A minibinder against an NAD(P)-binding domain-containing protein

The starting design is a 64-residue minibinder that lays two helices, their connecting loop and a C-terminal tail against an NAD(P)-binding domain-containing protein. All structures and binding outcomes here are computed, and none has been measured.

Target sequence: MQIVVLGGTGQMGKLVVEQAKIGGHDVVAAARSTGVDISTGAGLDEAFVGADVVIDVSDHVTNSAKKAIEFFETAAKNIAAAEARAGVKHHVLLSIVNCDDPQLKSFGYYQGKAAQERAVEASGIPFTILPSTQWFEFGEKTIALFGLGPVAMVPRMRSQPIAAKTVAEALVTCAQNGPTGRAPDLAGPEVLEIPAMTREILKYRGRRKWLIPISMPGAGKAMKGGALLPGPGSTTAGPTLKTWLHEN

Starting design: MTKEEKKEKYIKAKREAIDSIMEKYGLSWDEAKDELELDEEDEEILASVVNLMFDVLDGRDEIF

A model of the two together, with the target as the first chain:
Amino acid sequence: MQIVVLGGTGQMGKLVVEQAKIGGHDVVAAARSTGVDISTGAGLDEAFVGADVVIDVSDHVTNSAKKAIEFFETAAKNIAAAEARAGVKHHVLLSIVNCDDPQLKSFGYYQGKAAQERAVEASGIPFTILPSTQWFEFGEKTIALFGLGPVAMVPRMRSQPIAAKTVAEALVTCAQNGPTGRAPDLAGPEVLEIPAMTREILKYRGRRKWLIPISMPGAGKAMKGGALLPGPGSTTAGPTLKTWLHEN
Amino acid sequence: MTKEEKKEKYIKAKREAIDSIMEKYGLSWDEAKDELELDEEDEEILASVVNLMFDVLDGRDEIF
């Protein structure tokens, strides 16, 4: 098949592109750096020429609910319109477990993801929505972002983290299987507290830092209380944290 | 504010908050501990630093 990966130059996008090539598909990585702007629609028609499936792993960083909703709704409409013009048969969306949970609504980014899911469902394009839990890779990136010298802030979150590569493999499998609507939540094998996960990563890397656990602004109580955990009927997949550290 | 001014504000606020916490709780650069439980005032200061980080990153295609 010919597969277009929106956000194909990002962390998840590169993994999806790699897994789709291993699966024997022709792959187009689409991103702003390749001339594709989903917020305006620019470059979408060219990117979608001959495309069978679009895998959307594009993202937009904001904590503003208003900005998040506006971006993701506009992008979803532009994408769906271009997919309809090109005759794309299947849209696969990477989403986030429980992004529509009322307990998380104070975290504005999640309201945008929930709006994105609704727009995909209403688009008229055959779809699969794959909700995923947080990735192990976020633990390492959080240290880089929130760190200063011997100290790093870490969010208080109870999660069931998953390897980003496992998510990429699942997205390609969704593309191959055809549209199924909402897929079961995809999660890693272990429930972990993010501060404890971060400490395990630091220990394995031989790094020493003071970890300062903080509540995330807005939805901190919900995130500490398990609102991020997958629902009943979830799929668990991929390595444990320990195994992932040995392989990464 | 310019993007550069936002970055400078975030870095300054982060440094000041961390220095204040290290002094208040008697922490040293040569000591490593697993976790530190903050009082409400310190949590609010760090929450404001996280919001400044989001101001710096706003509109990017990915956080990392």

The first helix rests on target L148 and V151, and the connecting loop runs beside the strand bearing target W210. The second helix covers a nonpolar surface that includes target F146, M153, I214 and P217, while the acidic tail reaches target R32 and K67. Each variant is made from the working design, the best so far, and compared with it. Residues not marked as the target's belong to the binder.

K33D, in the connecting loop, is predicted to strengthen binding. The lysine packed against target W210, whereas aspartate only grazes target R208 and K209. Neighbouring D34 leaves target R199 and takes over the tryptophan contact. A negative charge probably suits these basic surroundings better, although the rearranged loop may also contribute. K33D enters the working design.

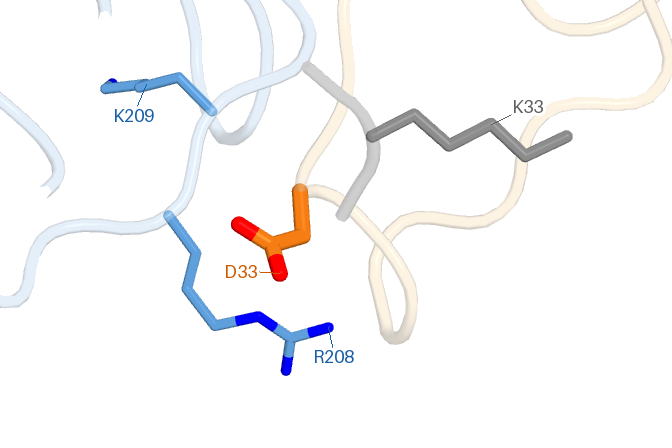
K33D near target R208 and K209, with the old side chain gray, the new one orange and target residues blue. Dashes in these pictures mark polar contacts in a single prediction; the discussion ignores those that don't recur across predictions.

The tail replacement D61L ranks worse. Aspartate formed a salt bridge with target R32, and leucine instead lies against target L145. Nearby, D58 and R60 lose their hydrogen bonds to target T62 and V61, respectively. The new nonpolar contact seems a poor exchange for these polar attachments.

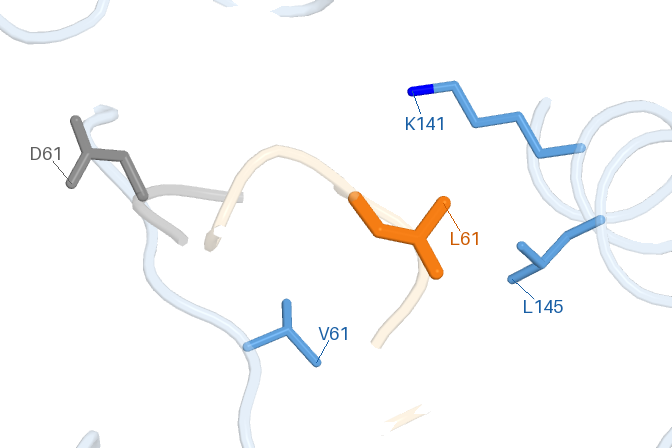
D61L with target V61, K141 and L145.

With V50F, in the second helix, predicted affinity is lower. Valine sat against target M153 and P217, while phenylalanine meets target F146 and M216. Both side chains are hydrophobic, so the difference is likely one of size and shape.

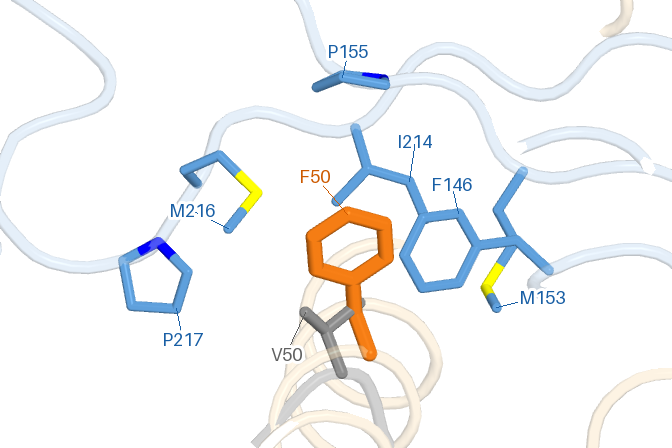
V50F among target F146, M153, M216 and P217.

A variant combining I18V in the first helix with D34F in the loop ranks far worse. Valine retains isoleucine's contacts with target L148 and V151. Phenylalanine still touches target W210, but the main-chain hydrogen bond from position 34 to target L211 disappears. Loosening the loop from that strand is a plausible cause, though the effects of the two replacements cannot be separated.

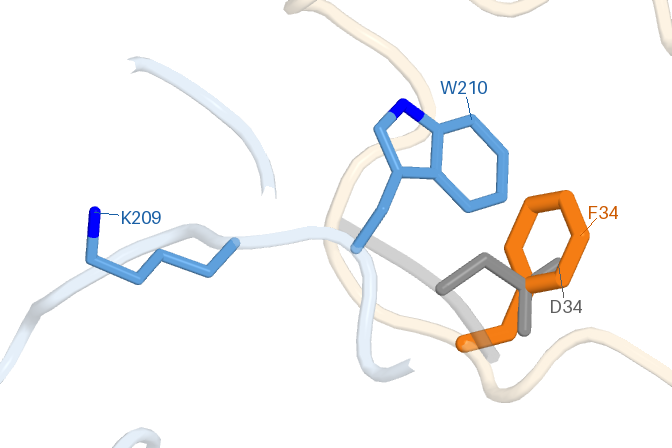
D34F beside target K209 and W210.

E35F leaves predicted affinity about the same. This loop glutamate paired with target R199 and leaned on target L211 and P213. The ring packs against those same residues and adds target P195, while D34 takes over the salt bridge. The changes may simply balance, and E35 stays.

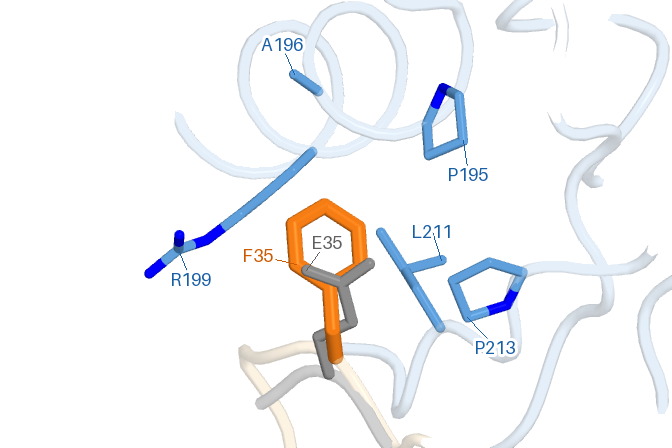
E35F with target P195, R199, L211 and P213.

Together, the loop replacements E31N and D34G rank higher. Where glutamate only rested against target W210, asparagine adds hydrogen bonds to it through both backbone and side chain, although S28 loses its own. Glycine gives up packing on the tryptophan but preserves the main-chain bond to target L211. The loop appears to fit the strand better, but neither replacement can be credited alone. Both are carried forward.

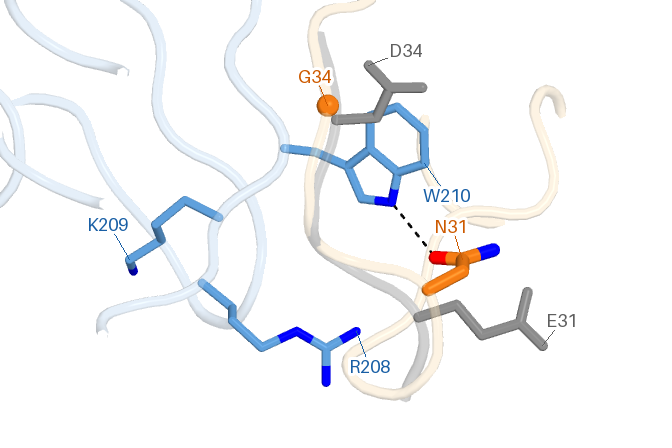
E31N and D34G alongside target R208, K209 and W210.

Predicted affinity is higher with A47V, in the second helix. Alanine scarcely reached target P217, and valine packs against it with no other contact changing. The added methyl groups presumably fill a small gap beside the proline ring. The working design now includes V47.

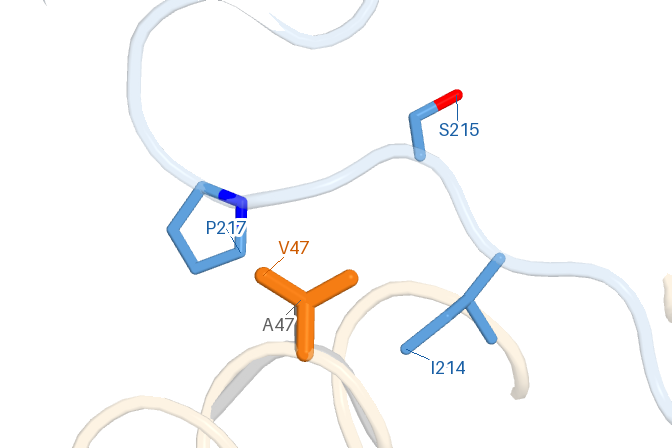
A47V near target I214, S215 and P217.

A32W is predicted to weaken binding. The loop alanine nestled against target R208 and K209, with a backbone hydrogen bond to the former. Tryptophan bonds to the latter's backbone instead and extends to target W210, where N31 loses its packing and backbone hydrogen bond. The bulky ring seems to gain contact at its neighbour's expense.

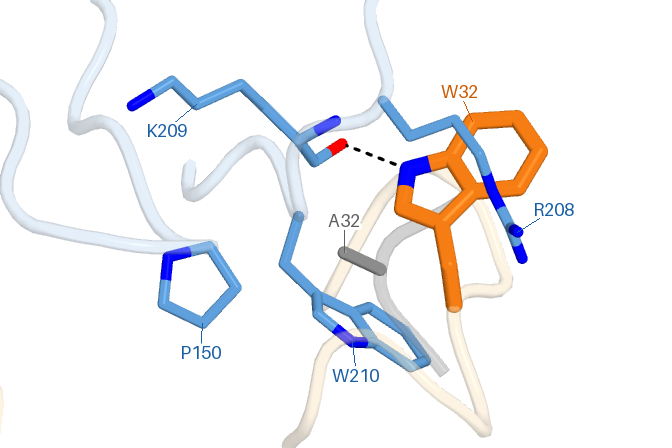
A32W with target P150, R208, K209 and W210.

Shortening a tail side chain with I63V makes little difference to the ranking. Isoleucine touched target L145, and valine touches target V61 instead. One small hydrophobic contact apparently substitutes for another, and the working design keeps I63.

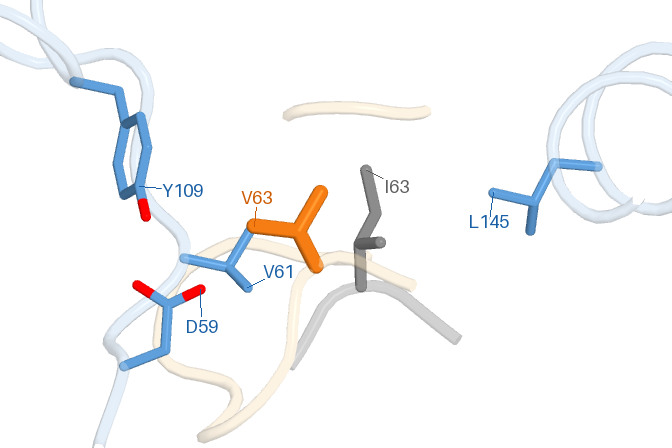
I63V with target D59, V61, Y109 and L145.

The I18Q variant ranks lower. Isoleucine spanned target L148 and V151, but glutamine holds only the leucine. Along the same helix, Y10 loses its hydrogen bond to target L145 and R15 leaves target L148. A polar amide is probably a poor cover for this nonpolar patch.

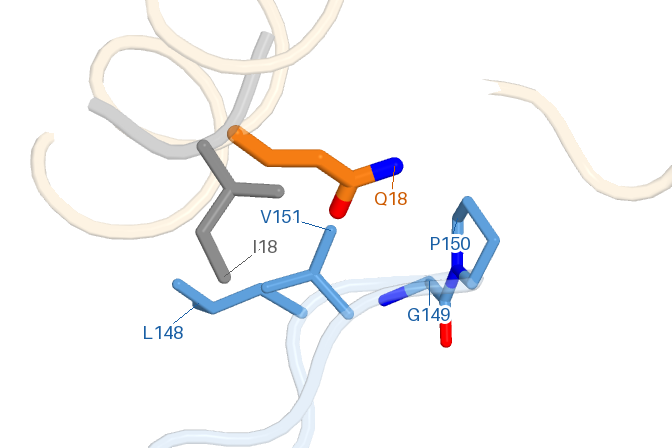
I18Q beside target L148, G149, P150 and V151.

Made again on the current working design, D61L gives a lower predicted affinity. This time leucine merely brushes target D59 and H60. As before, the salt bridge to target R32 goes, along with the hydrogen bond from D58 to target T62. The same losses in two backgrounds suggest that D61 helps position the tail.

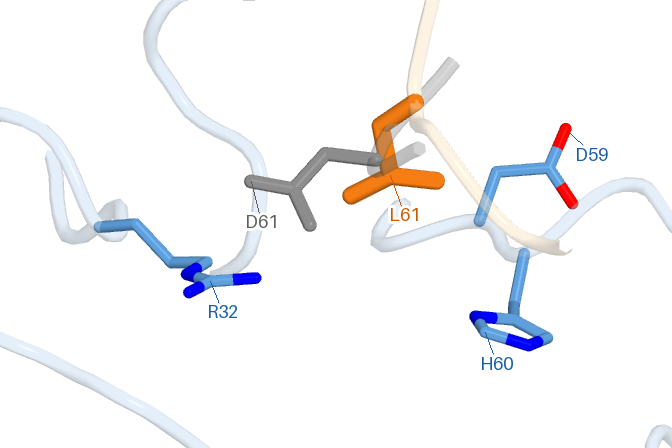
D61L near target R32, D59 and H60.

L27S, early in the connecting loop, is predicted to weaken binding greatly. Leucine lay against target W210, whereas serine finds no lasting partner on the target. N31 also loses its packing and side-chain hydrogen bond with that tryptophan, and W29 parts from target G149. The leucine thus appears both to cover the aromatic ring and to support the surrounding loop.

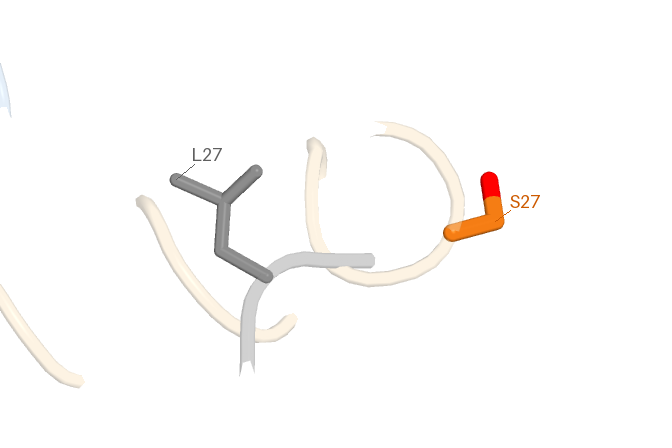
L27S in the binder's connecting loop.

The paired tail replacements D58E and E62D rank about level with the working design. The longer E58 preserves the hydrogen bond to target T62 and the salt bridge to target K67. The shorter D62 lets go of target G10 and Q11. Either those contacts matter little or the change at position 58 offsets their loss. The pair is not retained.

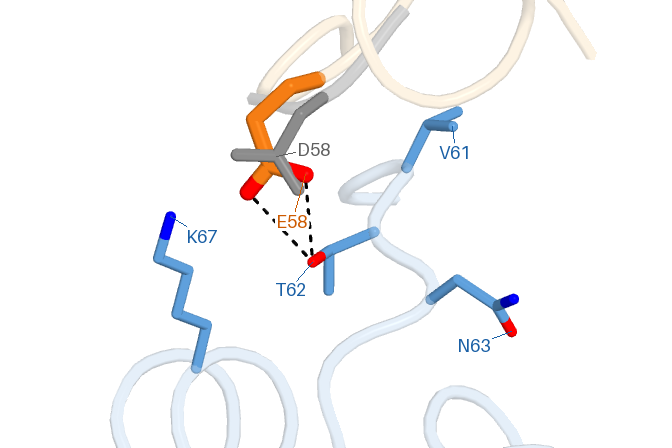
D58E with target V61, T62, N63 and K67.

Predicted affinity drops with N31Y. Tyrosine still packs against target W210 but lacks asparagine's hydrogen bonds to it, and S28 regaining its backbone bond there does not make up the difference. This loop position seems better served by a compact hydrogen-bonding group than by added aromatic surface.

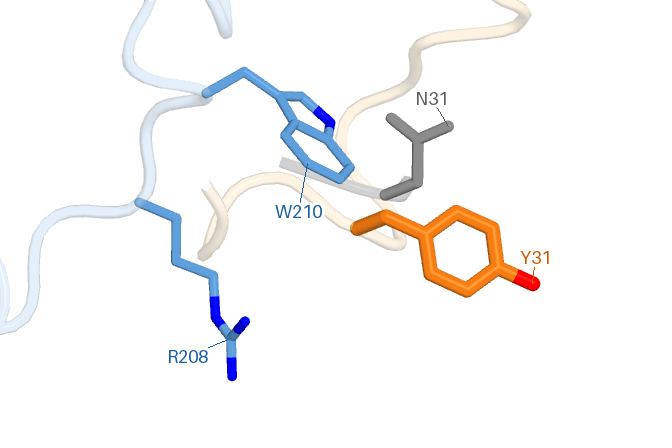
N31Y beside target R208 and W210.

G34E ranks worse. Glutamate maintains glycine's main-chain bond to target L211 and adds contacts with target R199 and W210, so the local contacts do not explain the result. Glycine may permit a favorable loop conformation. Farther away, V50 and N51 lose touch with target P217, but that also happened with D58E and E62D at no evident cost.

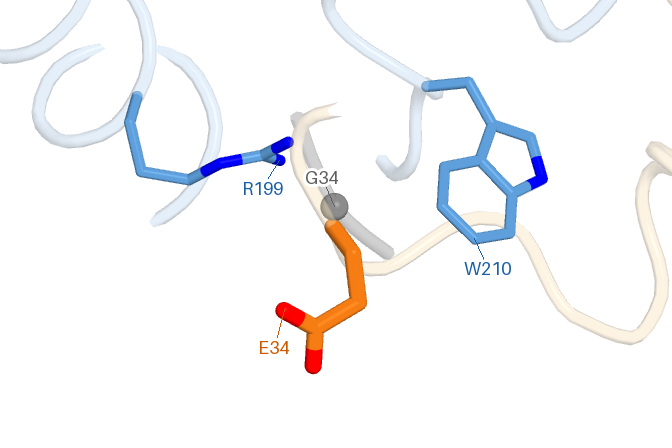
G34E near target R199 and W210.

The charge reversal D58K is predicted to weaken binding. Aspartate engaged target T62 and K67, while lysine only skims target V61. G59 and R60 also lose their main-chain hydrogen bonds to that valine. Placing a positive charge near target K67 probably unseats this stretch of the tail.

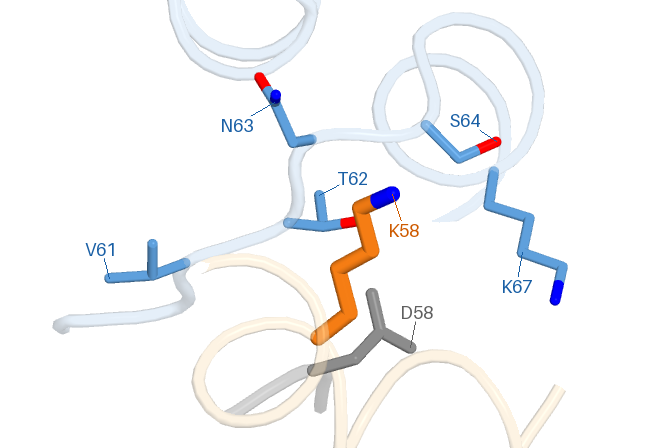
D58K with target V61, T62, N63 and K67.

With L38K, in the loop, the ranking is essentially unchanged. Like leucine, lysine lies against target I212, and it adds a hydrogen bond to the backbone of target P213. However, its charge comes close to target R156, which loses its salt bridge with E37. Gain and penalty may cancel, and L38 stays.

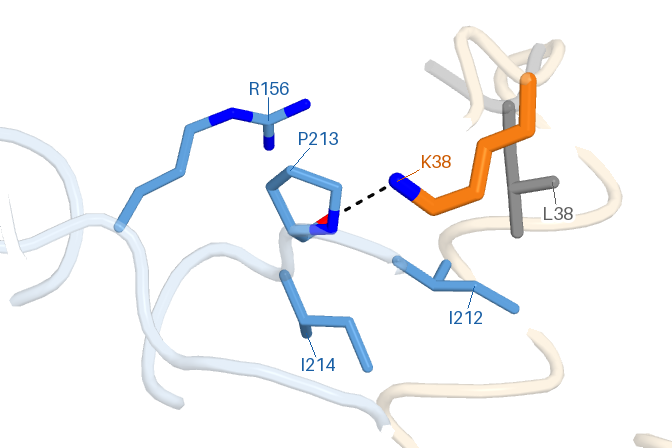
L38K among target R156, I212, P213 and I214.

K14Q, in the first helix, has no clear effect on predicted affinity and is not adopted. Lysine's hydrogen bond to the backbone of target G147 gives way to packing on target L148. Y10 and R15 lose the same contacts as they did with I18Q, which suggests that the earlier penalty arose mainly at position 18 itself.

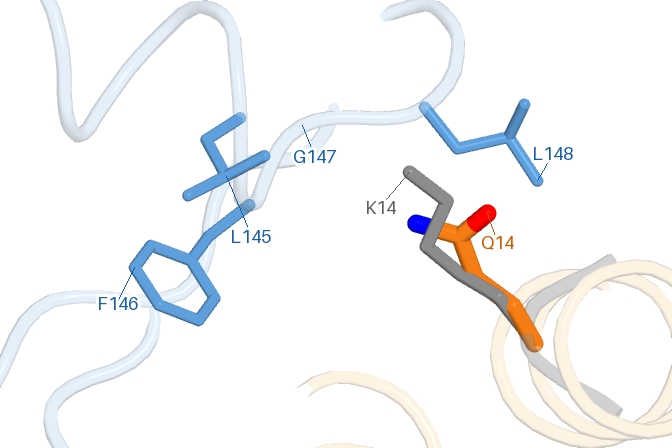
K14Q beside target L145, F146, G147 and L148.

The best design overall carries E31N, K33D, D34G and A47V. It ranks far better than the starting design, and its interface is predicted with confidence.

Final design: MTKEEKKEKYIKAKREAIDSIMEKYGLSWDNADGELELDEEDEEILVSVVNLMFDVLDGRDEIF

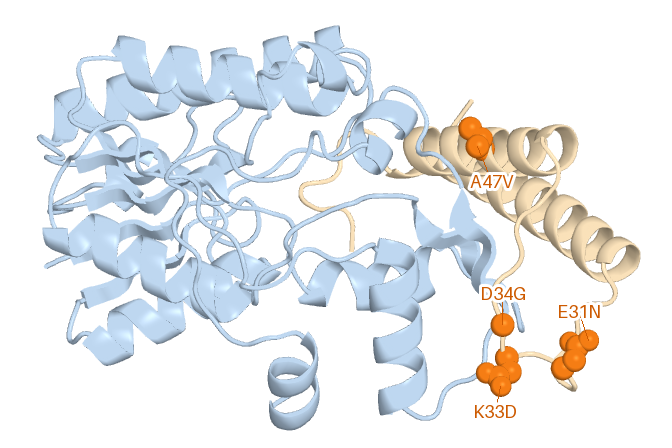
The final complex, with the target pale blue, the binder pale orange and side chains that differ from the start as orange spheres.

Against this target, the predictions favor a loop fitted closely to the strand around target W210 and L211. That means a hydrophobic leucine at binder position 27, a compact hydrogen-bonding asparagine at 31, a small residue at 32, aspartate over lysine at 33 and glycine at 34, with its main-chain bond intact. On the helices they favor aliphatic side chains of moderate size: isoleucine at 18 over target L148 and V151, and valines at 47 and 50 against target P217. In the tail they favor acids at 58 and 61, facing target K67 and R32.

Binder positions 14, 35, 38 and 63 tolerate the replacements tried, without predicted gain. The changes to avoid are polar residues at 18 or 27, large aromatic rings at 31, 32 or 50, and removal of the negative charge at 58 or 61. In these models, a new contact is worth little if it displaces the packing and hydrogen bonds already around it.